The target is an ArsR family transcriptional regulator from Actinomycetes.

Target sequence: MTASADALIDDRTDAVFQALADRTRRDIVRRVAVEGLSVSELASSYDMSFAAVQKHVAVLERAGLVTKERVGRSQVTHADVGAIRTVRDLLGELEVQWRGRVERIDALLAEDA

Starting minibinder, 66 residues: SEQEKEDLFYDLASEVIDAVTDGASKAEALALAAELVEEIDDKDVAKSMFNGIKSVVDEFLDDDDD

The predicted pose of the binder on its target:
């Protein structure tokens, strides 16, 4: 991977983690993954102002976790799994590396015992 | 009906907020809001809706860290 491509992946990963560090934004993603929802439908589900809901959606959209589709006059928000998959793959890669080190250490300790 | 006015408000406010997220200035966003509400025949409703959209824009752009 080129240095430019690595930097773009890191920036997107940071944005996804920051977006998902909020309980409300995680709930929004869960809901729109089931079916597309308008901002008015989302706003009715939360005890906060319409502008506050829009701020949450904007953060999610910048992170690539949701997209908007115009349906008639309404804007419908949909989940986009691509951004989540990138983060999942990173965490999985780290887990594999850590597990391999633990297994090697355990094997070495067993030989010395 | 009241529900139809509420649905229209959310649709128009969403359109104005989308313009802001795409880079529109506050002045450009409010000009768009004014254009959108011109389609409303009842001038009292149009005025009320514009003021509501302006309030949403003001709150959306508020960078309060509290």

The site has a helical patch, where target F50, A51, Q54, K55 and A58 offer a surface to pack against, and a polar strand-and-loop region carrying target K68, R70, R73, S74 and Q75. The binder's first helix spans both, while its third rests on the helical patch.

All structures and binding changes here are computed by a model, not measured. Each candidate is built on the current lead and compared with it, beginning with the starting design.

## Candidate 1: S14D and F60L

Problem: Would S14D with F60L help or hurt the predicted interaction?

Solution: Hurt, badly. In the lead, S14 on helix 1 only grazes target V39, F50 and Q54, while F60 on helix 3 lies against target Q54, K55 and A58. The variant cannot be placed reliably. Losing the ring or adding a charge near nonpolar groups could each be responsible.

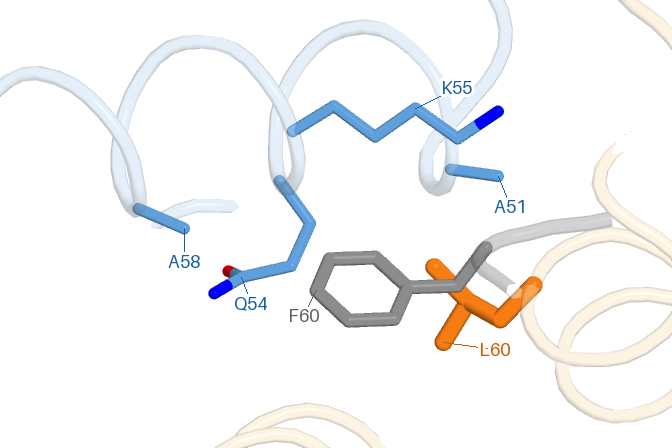
F60L beside target A51, Q54, K55 and A58, with the old side chain gray, the new one orange and target residues blue. Only one of the repeated predictions is pictured each time, with dashes for its possible hydrogen bonds; the text counts only contacts that most of the models share.

## Candidate 2: E6K and T21K

Problem: What is the verdict on E6K with T21K: a help, a hindrance or neither?

Solution: A predicted hindrance. Both sit on helix 1, where E6 has no lasting target contact and T21 just brushes target A58. Those contacts don't explain the decline, and the new arrangement is uncertain. Extra positive charge may suit this lysine- and arginine-rich site poorly.

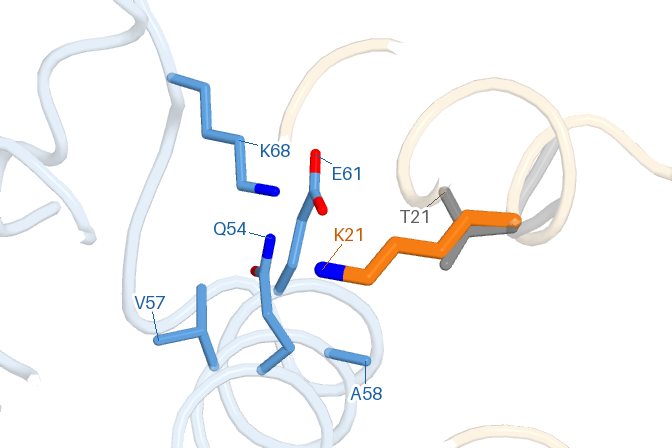
T21K overlaid on the lead's pose, near target Q54, A58, E61 and K68.

## Candidate 3: E59Q

Problem: Is predicted binding gained or reduced with E59Q?

Solution: Reduced. E59 on helix 3 hydrogen-bonds to target S49, rests on target A51 and makes a backbone hydrogen bond with target K55. Glutamine keeps the length but drops the charge, so the carboxylate probably matters, though there is no dependable model of the new contacts.

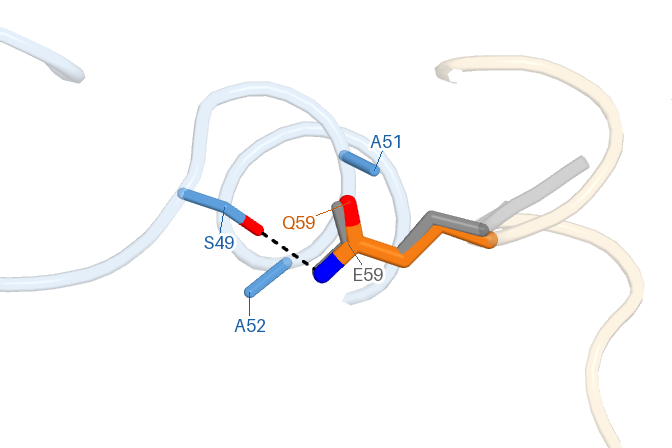
E59Q beside target S49, A51 and A52.

## Candidate 4: E59D

Problem: Would E59D help or hurt the modelled interaction?

Solution: Hurt. Aspartate keeps the charge but is a carbon shorter, and may struggle to reach target S49. Its placement is unresolved, but the two substitutions together suggest that this position needs both glutamate's charge and its reach.

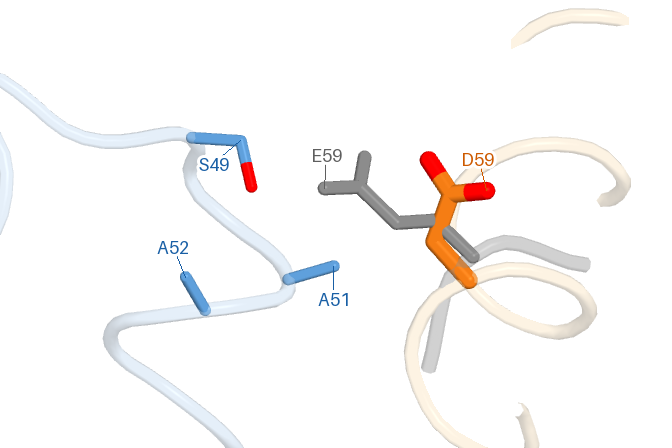
E59D with target S49, A51 and A52.

## Candidate 5: V56M and F60Q

Problem: Are V56M and F60Q together a help, a hindrance or neither?

Solution: A large hindrance, the model predicts. V56 packs against target F50 and A51, forming a nonpolar patch with F60 a turn along helix 3. No convincing complex emerges for the variant. Methionine may crowd the interface, and polar glutamine may be a poor replacement for the ring.

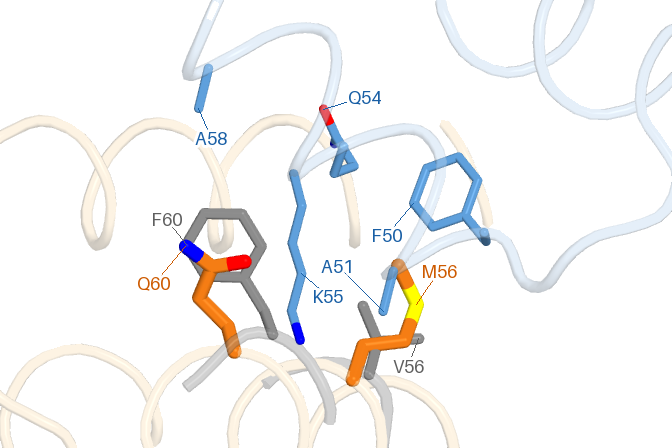
V56M and F60Q overlaid on the lead's pose, with target F50, A51, Q54, K55 and A58.

## Candidate 6: D11F and F60Y

Problem: Is computed binding gained or reduced with D11F and F60Y?

Solution: Reduced. D11 on helix 1 touches target R73 and S74, hydrogen-bonding to the serine, whereas F11 keeps only the arginine contact. Y60 still meets target Q54 and K55 but loses target A58. Both positions give something up, so neither can be singled out.

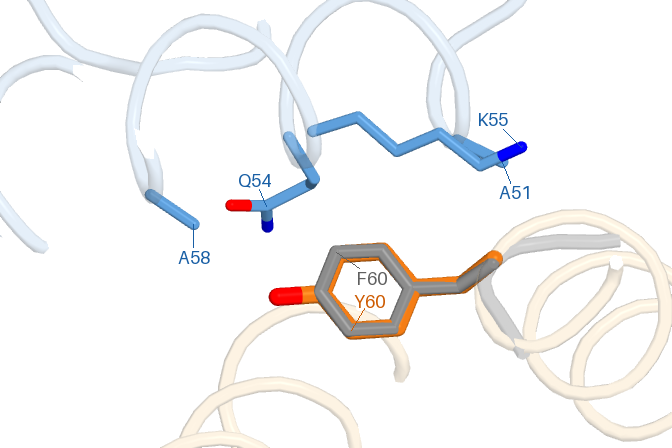
F60Y against target A51, Q54, K55 and A58.

## Candidate 7: Y10Q and V56L

Problem: Would Y10Q with V56L help or hurt predicted binding?

Solution: Hurt, by a wide margin. Y10 on helix 1 lies against target S40 and F50, and V56 meets the same phenylalanine. The model cannot settle where the variant sits. Removing the aromatic ring plausibly weakens packing around target F50, although the larger leucine could also interfere.

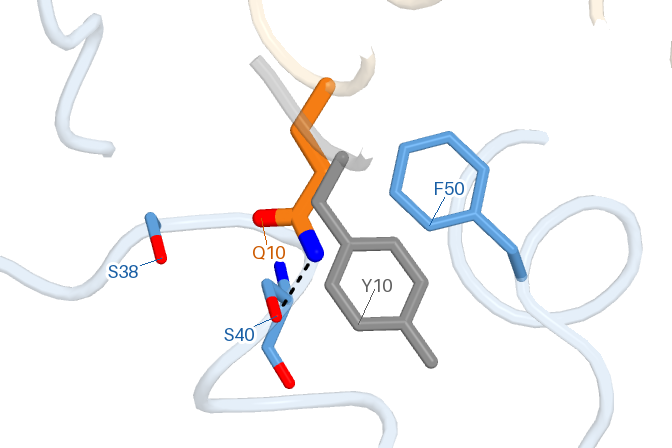
Y10Q near target S38, S40 and F50.

## Candidate 8: V56A

Problem: What is the verdict on V56A for binding the target?

Solution: Neither help nor hindrance in the prediction, so the lead stays. Alanine only skims target F50 and A51, where valine packs against them. That packing apparently adds little, and the position seems to tolerate a smaller side chain.

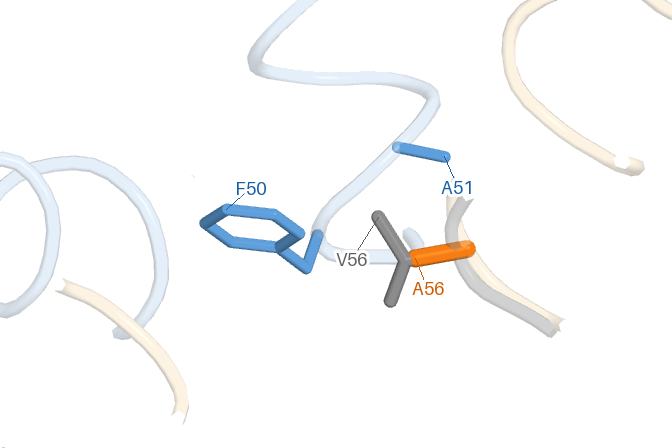
V56A facing target F50 and A51.

## Candidate 9: I17S and F60L

Problem: Is modelled binding gained or reduced with I17S and F60L?

Solution: Reduced. I17 on helix 1 and F60 both lean on target Q54, and both substitutions remove nonpolar surface. The new contacts cannot be trusted. F60L again appears in a losing pair, which hints that the ring is useful without isolating its effect.

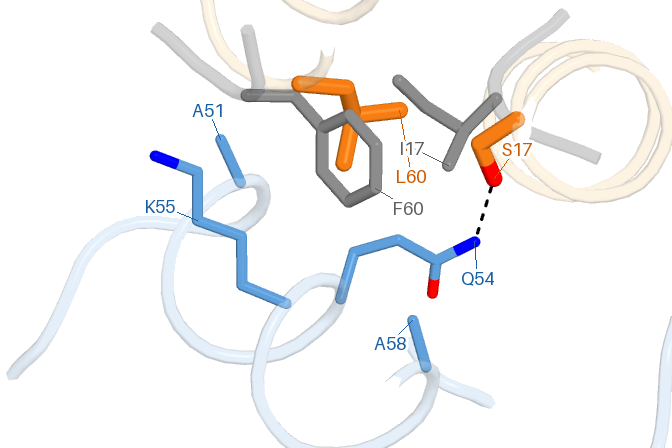
I17S and F60L around target A51, Q54, K55 and A58.

## Candidate 10: D11H and A13Y

Problem: Would D11H with A13Y help or hurt the interaction?

Solution: Hurt severely, according to the model, which finds no reliable fit. A13 on helix 1 sits directly against target F50, where tyrosine may simply be too big. Histidine could also disturb the hydrogen bond that D11 makes to target S74.

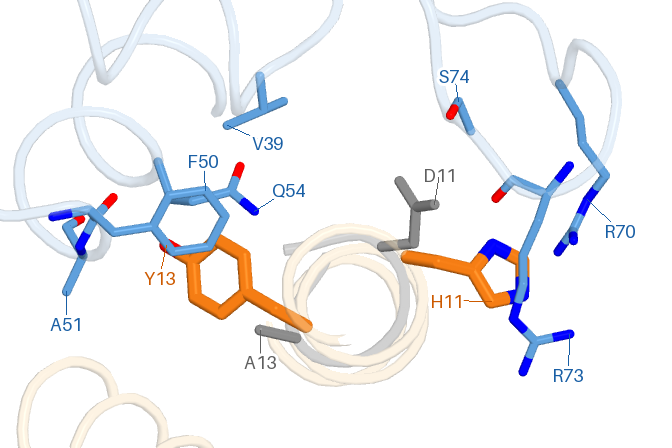
D11H and A13Y overlaid on the lead's pose, near target F50, Q54, R70, R73 and S74.

## Candidate 11: L8M

Problem: Is L8M a help, a hindrance or neither for predicted binding?

Solution: Neither, really. L8 on helix 1 makes glancing contact with target R73, and methionine finds no consistent partner. A conservative swap at the rim seems to matter little, and the starting design remains the current lead.

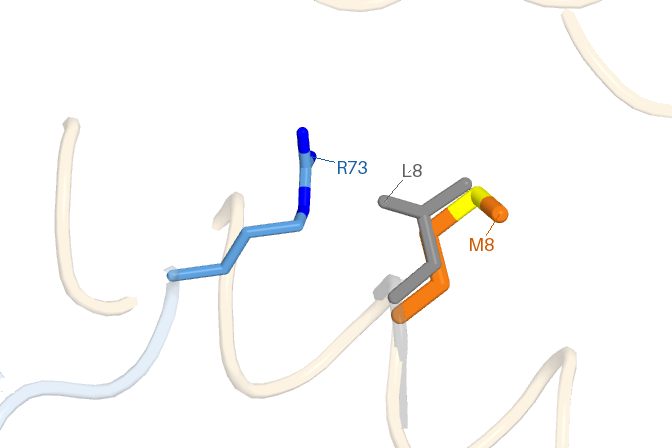
L8M near target R73.

## Candidate 12: A13G

Problem: Is predicted binding gained or reduced with A13G?

Solution: Gained, and A13G is carried forward. Without alanine's methyl group, position 13 only brushes target F50, and elsewhere binder D18 gains a salt bridge to target R70. Glycine usually costs helix stability, but here the extra room may let helix 1 settle better. That reading also fits the poor result with tyrosine in candidate 10.

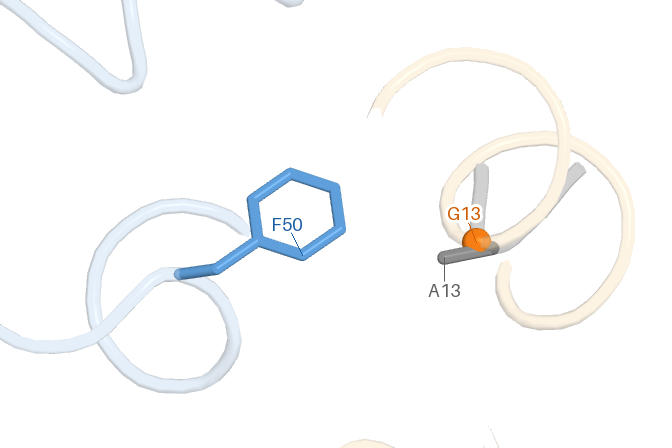
A13G opposite target F50.

## Candidate 13: D11F and T21D

Problem: Would D11F with T21D help or hurt the new lead's expected binding?

Solution: Hurt, greatly. In the lead, D11 rests against target R73 and S74, and T21 lightly touches target A58. The variant's position is too uncertain to read contacts from. Aspartate may be repelled by nearby target E61, but the two effects cannot be separated.

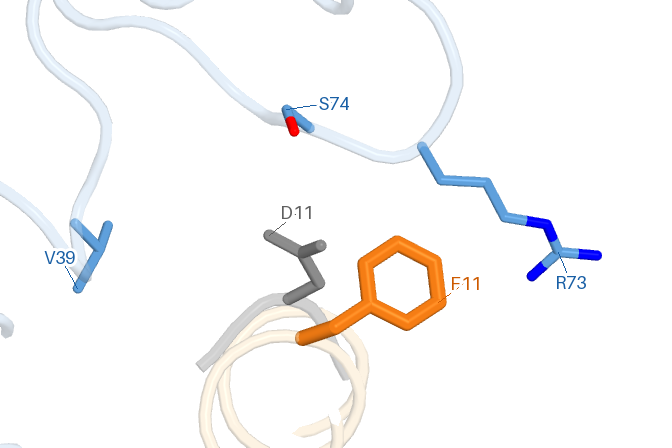
D11F beside target V39, R73 and S74.

## Candidate 14: D11F and D63L

Problem: What is the verdict on D11F with D63L: a help, a hindrance or neither?

Solution: A large predicted help, and both join A13G in the current lead. F11 keeps the contacts with target R73 and S74 and adds target R70; aromatic rings often lie well against arginine. In the loop after helix 3, D63's salt bridge to target K55 gives way to leucine packing against target A51, A52 and K55, plus a backbone hydrogen bond with that lysine.

Elsewhere, binder D7 gains a hydrogen bond to target S40, and Y10 reaches target V39. There are trade-offs: binder D18 loses its bridge to target R70 and approaches the like-charged target E61, while E59 loses its backbone bond with target K55. D11F's earlier pairings fare poorly, making D63L a tempting explanation, but neither substitution is tested alone.

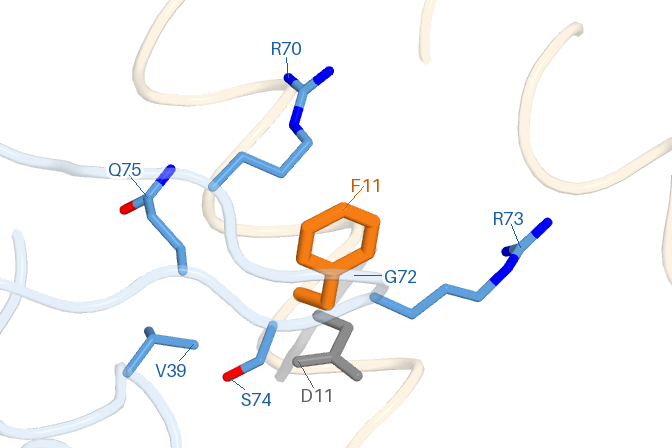
D11F among target V39, R70, R73, S74 and Q75.

## Candidate 15: F9R and F11D

Problem: Is computed binding gained or reduced with F9R and F11D?

Solution: Sharply reduced. F9 on helix 1 grazes target F50, while arginine makes no stable contact. Restoring D11 brings a hydrogen bond to target S74 but gives up packing against target R70, and binder S14 switches its hydrogen bond from target Q75 to Q54. Either lost ring, or the added arginine, could contribute.

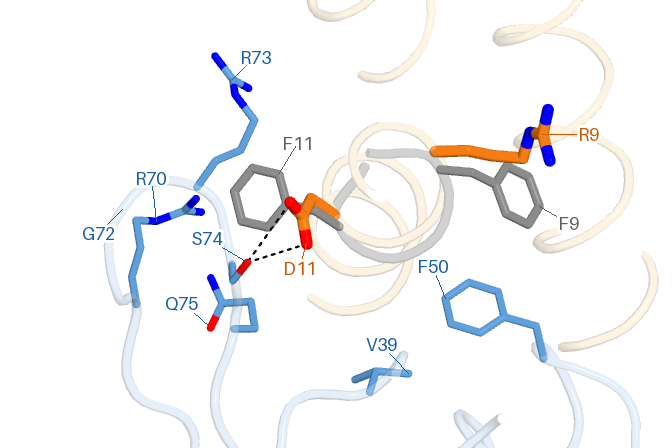
F9R and F11D with target F50, R70, R73, S74 and Q75.

## Candidate 16: D7Y and F11D

Problem: Would D7Y with F11D help or hurt the predicted interaction?

Solution: Neither, really, so the lead stays. On helix 1, Y7 packs against target S40 in place of D7's hydrogen bond. D11 again trades target R70 for a hydrogen bond to target S74. Binder Y10 loses target V39, while D18 escapes its close approach to target E61. F11 thus appears dispensable in this setting, perhaps because tyrosine compensates.

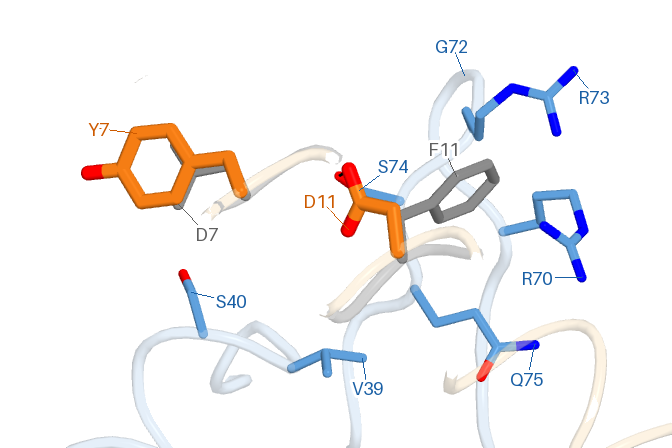
D7Y and F11D with target V39, S40, R70, R73 and S74.

## What the target wants

The best design is candidate 14, carrying D11F, A13G and D63L. It is predicted to bind far better than the start, with a confidently modelled interface.

Final sequence: SEQEKEDLFYFLGSEVIDAVTDGASKAEALALAAELVEEIDDKDVAKSMFNGIKSVVDEFLDLDDD

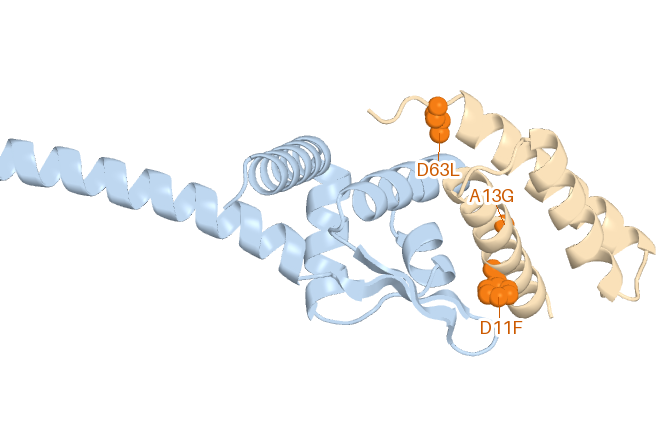
The final complex, with the target pale blue, the binder pale orange and side chains that differ from the start as orange spheres.

On helix 1, the predictions favor aromatic Y10 against target V39, S40, A43 and F50, with tiny G13 leaving room for that phenylalanine. F11 covers target R70, R73 and S74, although aspartate does about as well when paired with Y7. Polar contacts surround this packing: binder D7 hydrogen-bonds to target S40, and binder S14 and D18 to target Q75.

Along helix 3 and the following loop, they favor glutamate at 59 to reach target S49, with nonpolar F60 and L63 both against target K55. Position 56 accepts valine or alanine. Acidic side chains complete the modelled interface, pairing binder E15 with target R70, D18 with target K68, E39 with target R73, D65 with target K55 and R62, and D66 with target R25.

The clearest thing to avoid is shortening or neutralizing binder E59. With less certainty, because the substitutions come in pairs, the predictions also disfavor bulk at 13, replacing F9, Y10, I17 or F60, enlarging 56, and placing charges at 14 or 21.